The starting design was a 79-residue helical minibinder, set with its first helix across Cas4, a CRISPR-associated exonuclease from a Thermoproteota archaeon.

Target: MSYEDEELIPVYYIKRFHFCPRTVYFEAVLGYKEYKKEYMVKGEEEHEKEERKMERRKNVFPYSNVEIIQSWNNLNLTSERLGIYGKVDSIVKTRKGTFLIERKNSYGYKRPNREHLYQAVAYAMLAEDNLNIKIDFIKIHYLKNNKIFTIKVNKDLRNHVIWTIEKIKEIIDKAYLYPFMKKPYCEGCGFADICKNFR

Starting design: MPITPDEKFILVQQLDYLAEEYGADDIDPADALAADNAEELLRSLLEAVAEELDEDDPDDVEQLAHAQELAEKYIAERR

Predicted structure:
Amino acid sequence: MSYEDEELIPVYYIKRFHFCPRTVYFEAVLGYKEYKKEYMVKGEEEHEKEERKMERRKNVFPYSNVEIIQSWNNLNLTSERLGIYGKVDSIVKTRKGTFLIERKNSYGYKRPNREHLYQAVAYAMLAEDNLNIKIDFIKIHYLKNNKIFTIKVNKDLRNHVIWTIEKIKEIIDKAYLYPFMKKPYCEGCGFADICKNFR
Amino acid sequence: MPITPDEKFILVQQLDYLAEEYGADDIDPADALAADNAEELLRSLLEAVAEELDEDDPDDVEQLAHAQELAEKYIAERR
């Protein structure tokens, strides 16, 4: 592989970065594999089940009483402009706007989880580059308690994603390791074993 | 010196843990930084954490101290 060719980064690194930037280092720089817990595998199964339900209801937008004009599902996309690639879950065009829809097999609280928010914004930007559309809103649907957040995709969110991509490239290109910072979920982190060696 | 975007990210990451651990999570740290009254919200959040802090946990004490330092840097820049 050419030194001068920059590799596209997967959108899920944006999620990892906001969970903890050290996880990007452990996976991308050290090649360490995340330990997958049983609930992570189960969450993937629930996500696929909800996708099948949504496909069966193609003519009704499930988050409002507005008919779907057009939808896109499970698109494998790349953007050389952004330097990212990923699989975009659902995009729905309606008379009230175009929505990127992200479903999570977890509980929702007072606000969307930041890692889910910025991952969804990155998916929206990726889709815009590929589909020649503008994504007006993101919906994040937390399936376990049926909590739905609708977020307008504004300039500040877009700029933060651009900054995030730059930081991820810096981690990779410079082998930069962020200092340890406690997170609410460090005990359950799939990189906990390797992280303890770098504190 | 002005707070860098990286330092703002670090501050939010540190406050996420502290706010959740010590029951001060009514205010999202990222929203607090973005708000017009960020100084009031950040000081309120940090005060709430400090009031409940387990002083016998040296890692939490250190993380709060660093969060306080970055928060003051952020507040000073906004004036």

That helix ran from an aromatic patch around the target's W163 and Y178 to its M181–P184 loop. Binder aspartates met the target's R111, R114, K167 and K182. All structures and binding outcomes here are computer predictions, not measurements.

Each variant was compared with the template, the best design up to then. Substitutions are always in the binder, and residues numbered above 100 are the target's.

The first variant was Q13S/Y17K, in helix 1. Q13 had hydrogen-bonded to K183 and the target's H18 backbone, while Y17 lay against K182, K183 and P184. The pair was predicted to be highly detrimental to binding. No reliable pose emerged. Serine may have been too short, or lysine repelled by the lysine-rich loop.

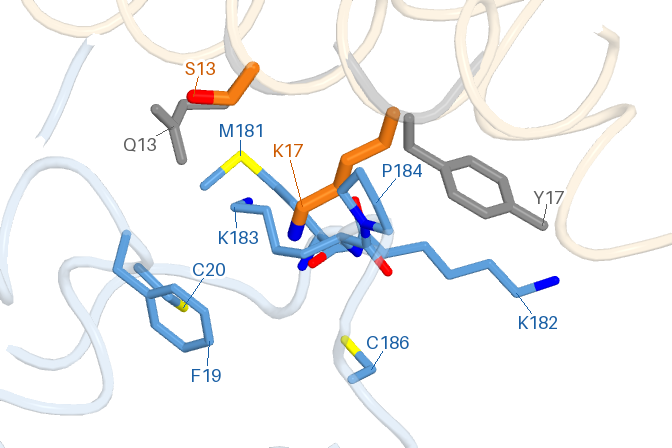
Q13S/Y17K overlaid on the template's pose near the target's M181–P184, with old side chains gray, new ones orange and target residues blue. Dashes in these pictures mark polar contacts in a single prediction; the text goes by what most predictions agree on, which may be fewer bonds.

F9M/Q14E changed two more helix 1 residues. F9 had nestled among the target's F17, P21, W163 and Y178, and Q14 against M181. Predicted affinity fell steeply, and the placement became uncertain. Methionine lacks a flat ring for the aromatic patch, and glutamate may suit nonpolar M181 poorly.

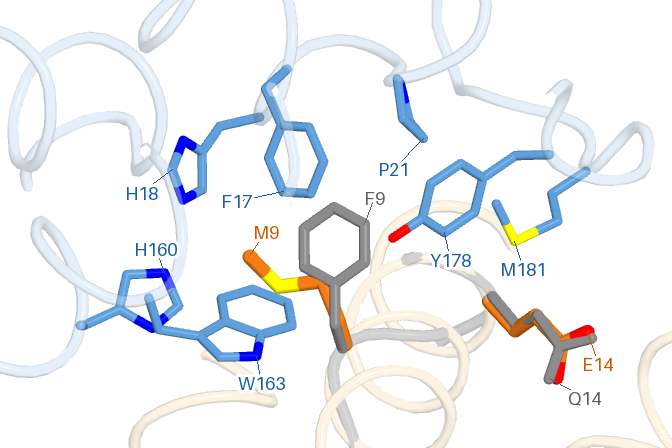
F9M/Q14E overlaid on the template's pose near the target's F17, W163, Y178 and M181.

In P5D/Q63K, the proline had rested on W163, and the helix 4 glutamine had hydrogen-bonded to the K182 backbone. The modelled binder held on far more loosely than the template. It found no dependable pose, possibly because the new lysine faced the like charge of K182.

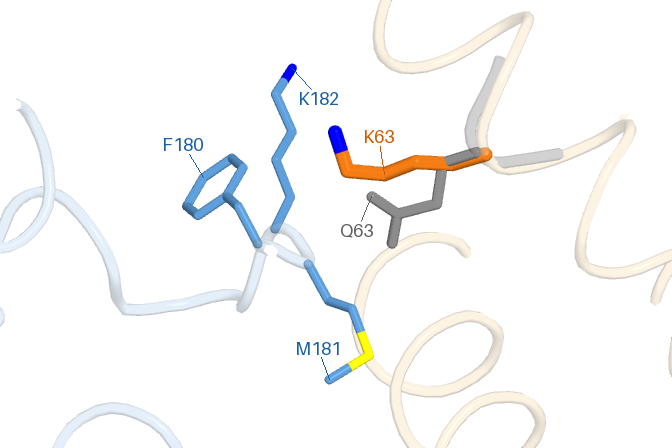
Q63K overlaid on the template's pose beside the target's F180, M181 and K182.

Q14L/E20I replaced polar helix 1 residues that touched M181 and P184, respectively. This variant was a stronger predicted binder and became the template. Both contacts persisted, while I10 gained packing with Y178 and Q63 with K182. Nonpolar side chains probably matched methionine and proline better, though neither substitution was tried alone.

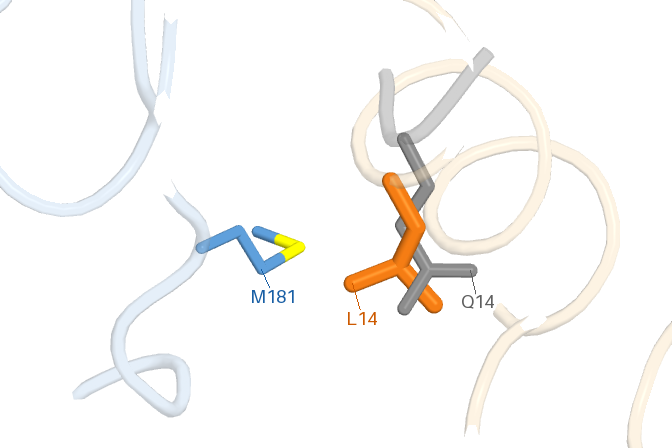
Q14L beside the target's M181.

Next came D6M/Y17W. In helix 1, D6 had formed a salt bridge with K167 and a hydrogen bond with Y178, while Y17 spanned K182–P184. The change was computed to harm binding severely. The pose shifted: M6 touched W163 and Y178 without either polar bond, and W17 reached only P184. New salt bridges to K110 and R111 apparently could not compensate.

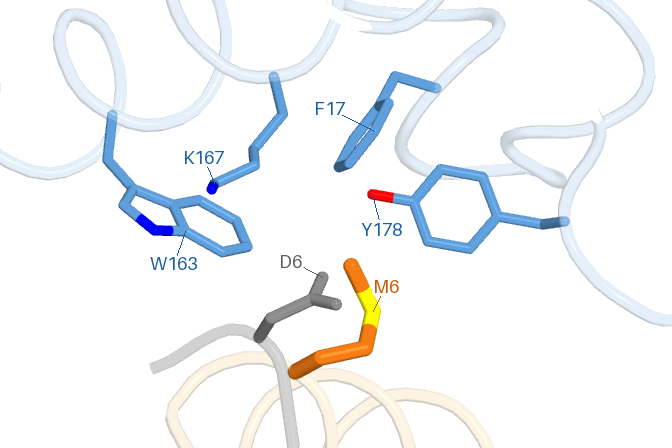
D6M near the target's F17, W163, K167 and Y178.

F9Q/A30R/D31Y altered the ring in the aromatic patch and two helix 2 residues, A30 against R114 and D31 paired with R111. Expected affinity dropped sharply, with no credible pose. A polar group among aromatics, arginine beside arginine, or the missing acid could each explain it.

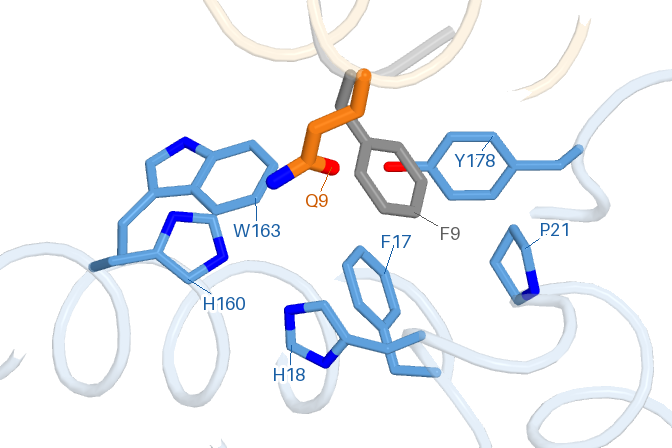
F9Q overlaid on the template's pose near the target's F17, P21, W163 and Y178.

D16G/Y17F/D28V involved D16, salt-bridged to R114, Y17 on the K182–P184 stretch, and loop residue D28, bridged to both R111 and R114. The predicted grip was much looser than the template's. The binder had no settled placement, plausibly because the arginines lost acidic partners; glycine also tends to destabilize helices.

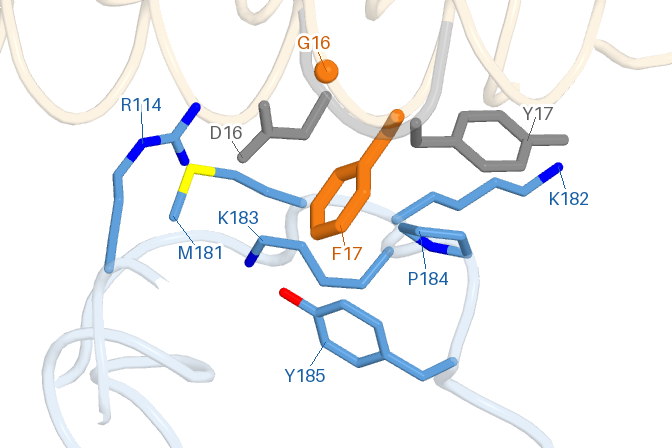
D16G/Y17F overlaid on the template's pose near the target's R114 and M181–Y185.

In I10L/Y17Q/Q63H, I10 had touched Y178 and M181, while Y17 and Q63 both met K182. The variant was a far weaker binder in the prediction and lacked a trustworthy pose. Glutamine may not replace tyrosine's broad face, although Y17 was never changed alone.

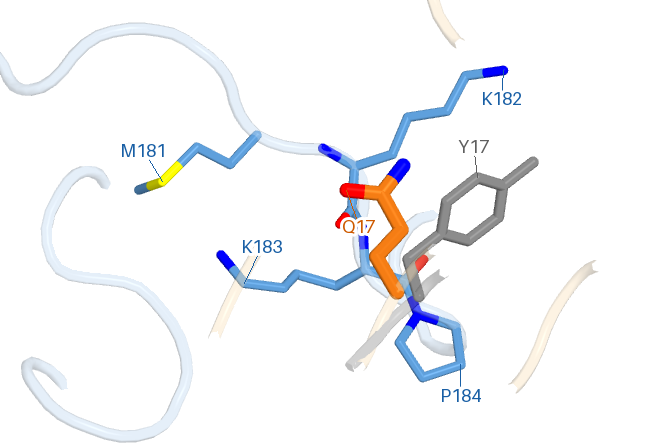
Y17Q overlaid on the template's pose beside the target's M181–P184.

F9M/D28E/D31E revisited the aromatic patch and lengthened two acids that paired with R111. It was predicted to be very damaging to binding, and no clear pose formed. Since the charges were preserved, suspicion fell on the missing ring, though the acids' reach could also matter.

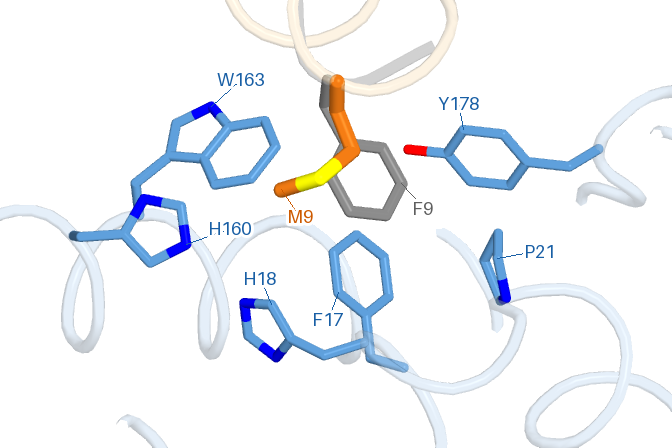
F9M overlaid on the template's pose near the target's F17, P21, W163 and Y178.

Q13D/D57Q exchanged amide and acid at two sites. Q13 had contacted M181 and K183, and loop residue D57 had paired with K182. Modelled affinity plunged, leaving the pose unresolved. Aspartate may be too short at 13, and neutral glutamine cannot form a salt bridge.

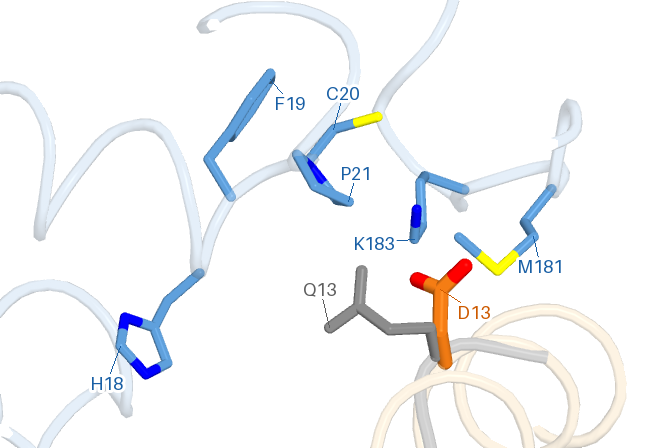
Q13D overlaid on the template's pose near the target's H18, M181 and K183.

P5D/V12I altered the proline on W163 and a helix 1 valine that only grazed R114. The binder was predicted to hold on more tightly, and this became the template. The contacts were essentially unchanged and do not explain the gain, though aspartate often suits a helix's first turn. With P5D accepted here, Q63K looked the likelier cause of the P5D/Q63K result.

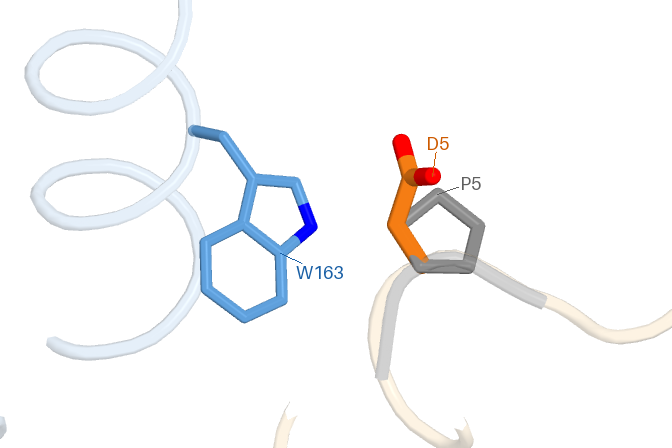
P5D beside the target's W163.

L33E/E47D changed residues in helices 2 and 3 that had no lasting contact with the target. The variant was a much weaker predicted binder. Neither new residue engaged the target; Y17 gained a hydrogen bond to K182, and I10 left Y178. These small shifts explain little, but a charge in place of leucine may have disturbed the binder's fold.

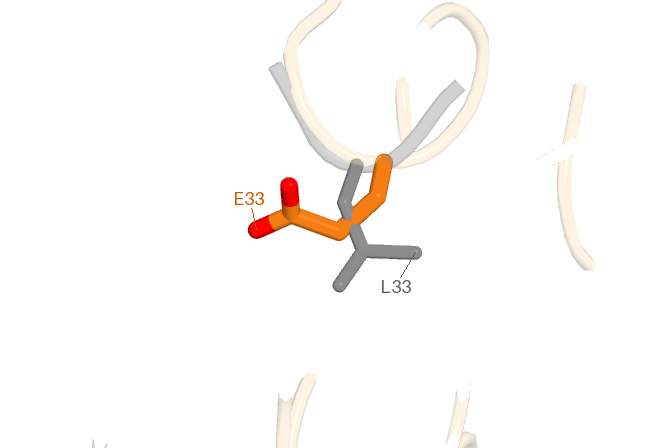
L33E, with no target residue close enough to draw.

Q13E/A30K put charges where Q13 had bonded to K183 and the target's H18 backbone, and where A30 had touched R114. This was predicted to be detrimental to binding. E13 formed salt bridges with R114 and K183 but lost the backbone bond, K30 merely brushed R114 and Y118, and D5 and I20 lost their packing. Glutamate's inability to donate a hydrogen bond, or lysine's repulsion by R114, may have outweighed the new bridges.

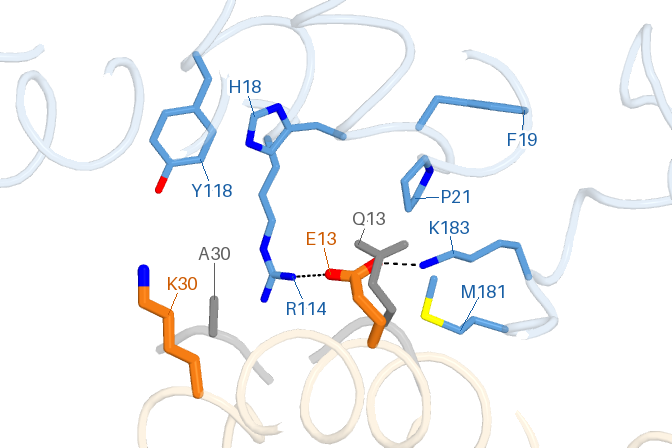
Q13E/A30K near the target's H18, R114, Y118, M181 and K183.

In D5F/D26Q, D5 had lain on W163, and loop residue D26 had only skimmed K110. Computed affinity fell heavily, with no convincing pose. Phenylalanine might have been too bulky, or the lost negative charges may have mattered near this basic surface.

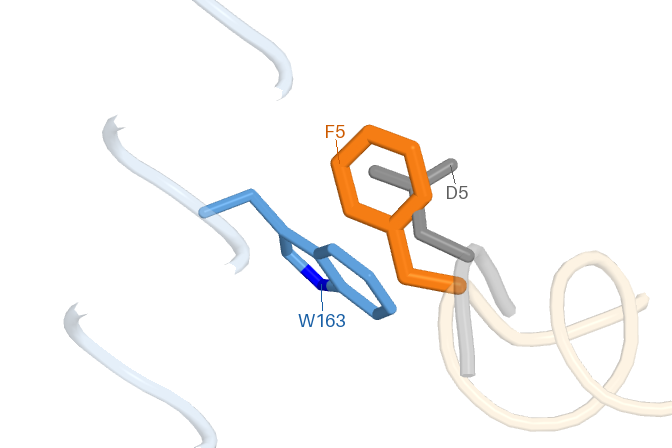
D5F beside the target's W163.

A30L/L45I/E47D changed the alanine against R114 and two helix 3 residues without steady target contacts. The binder was expected to hold on more tightly, and it became the template. L30 only brushed R114 and Y118, but I12 now packed against R114, and D25 bonded to Y109 and K110. Those gains may have outweighed packing lost by I10, Q13 and I20. No substitution could be credited alone, but the acceptance of E47D pointed to L33E as the earlier liability.

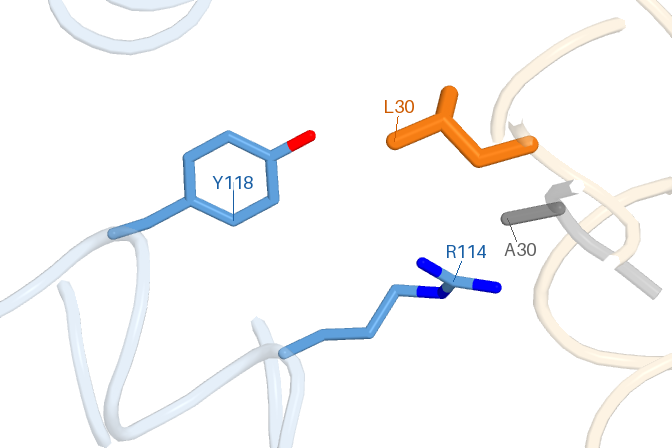
A30L beside the target's R114 and Y118.

D6V/F9I replaced the acid bonded to K167 and Y178 and the ring in the aromatic patch. The variant was modelled as a far weaker binder, without a reliable pose. Nonpolar character alone seemed insufficient, since valine cannot make those polar bonds and isoleucine cannot stack like a ring.

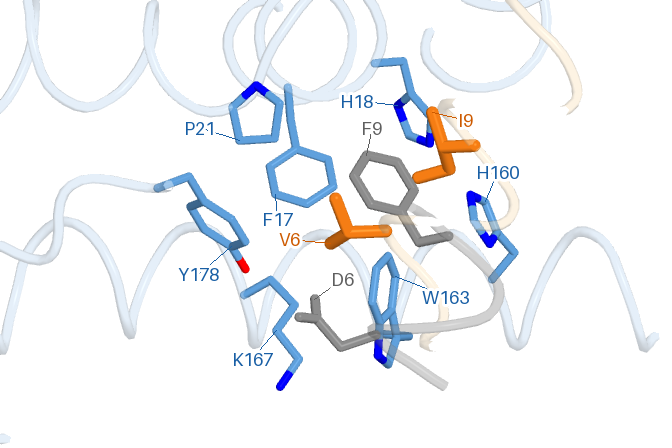
D6V/F9I near the target's F17, W163, K167 and Y178.

In I27L/P29K/D57E, loop residue I27 had grazed R111, P29 in helix 2 had grazed R114, and D57 had paired with K182. The combination was predicted to impair binding greatly. L27 and K29 made no lasting contact, E57 lost the salt bridge, and D25 and D26 gave up bonds to the Y109–R111 loop. Proline may have helped position the binder's acidic loop, and the longer acid may have fitted K182 poorly.

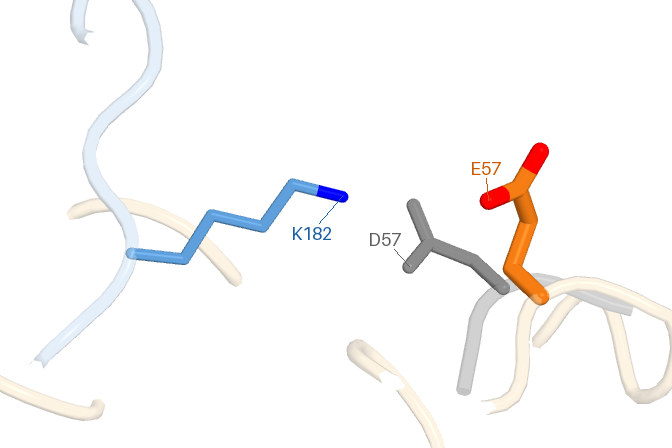
D57E beside the target's K182.

F9D/D26N changed the ring in the aromatic patch and an aspartate by now salt-bridged to K110. Predicted affinity dropped steeply, and no dependable pose remained. Burying a charge among aromatic rings was probably costly, and asparagine could not keep the salt bridge.

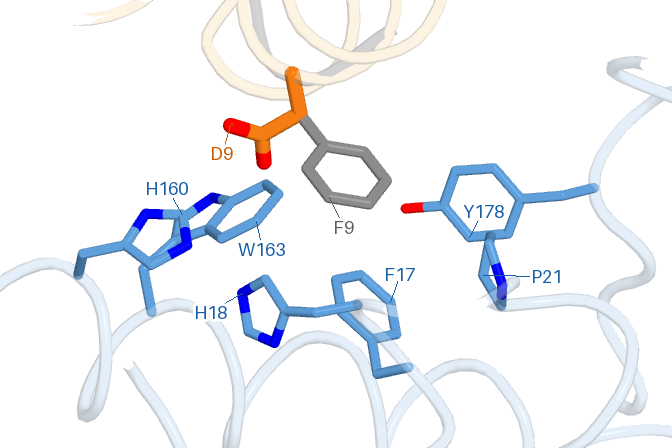
F9D overlaid on the template's pose near the target's F17, P21, W163 and Y178.

The best design overall carried P5D/V12I/Q14L/E20I/A30L/L45I/E47D. It was predicted to bind far better than the starting design, with a confidently modelled interface.

Final design: MPITDDEKFILIQLLDYLAIEYGADDIDPLDALAADNAEELLRSILDAVAEELDEDDPDDVEQLAHAQELAEKYIAERR

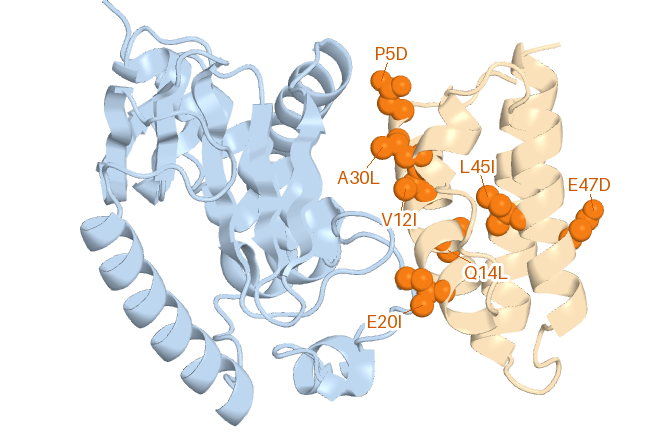
The final complex, with the target pale blue, the binder pale orange and side chains differing from the start as orange spheres.

Because substitutions always came in groups, preferences at single positions remain inferences. The predictions favor a helix that places F9 among the target's F17, P21, W163 and Y178, with D6 bonding to K167 and Y178. They favor nonpolar residues at binder positions 10 and 14 against M181, glutamine at 13 for K183 and the target's H18 backbone, and tyrosine at 17 along K182–P184.

Around this core, they favor aspartates: D16 and D28 for R114 and R111, D25 and D26 for K110, and D57 and D60 for K182, whose backbone also bonds to Q63. They disfavor replacing F9, Q13 or Y17, neutralizing or lengthening the salt-bridging aspartates, charging position 33, and bringing lysine or arginine close to the target's own positive charges.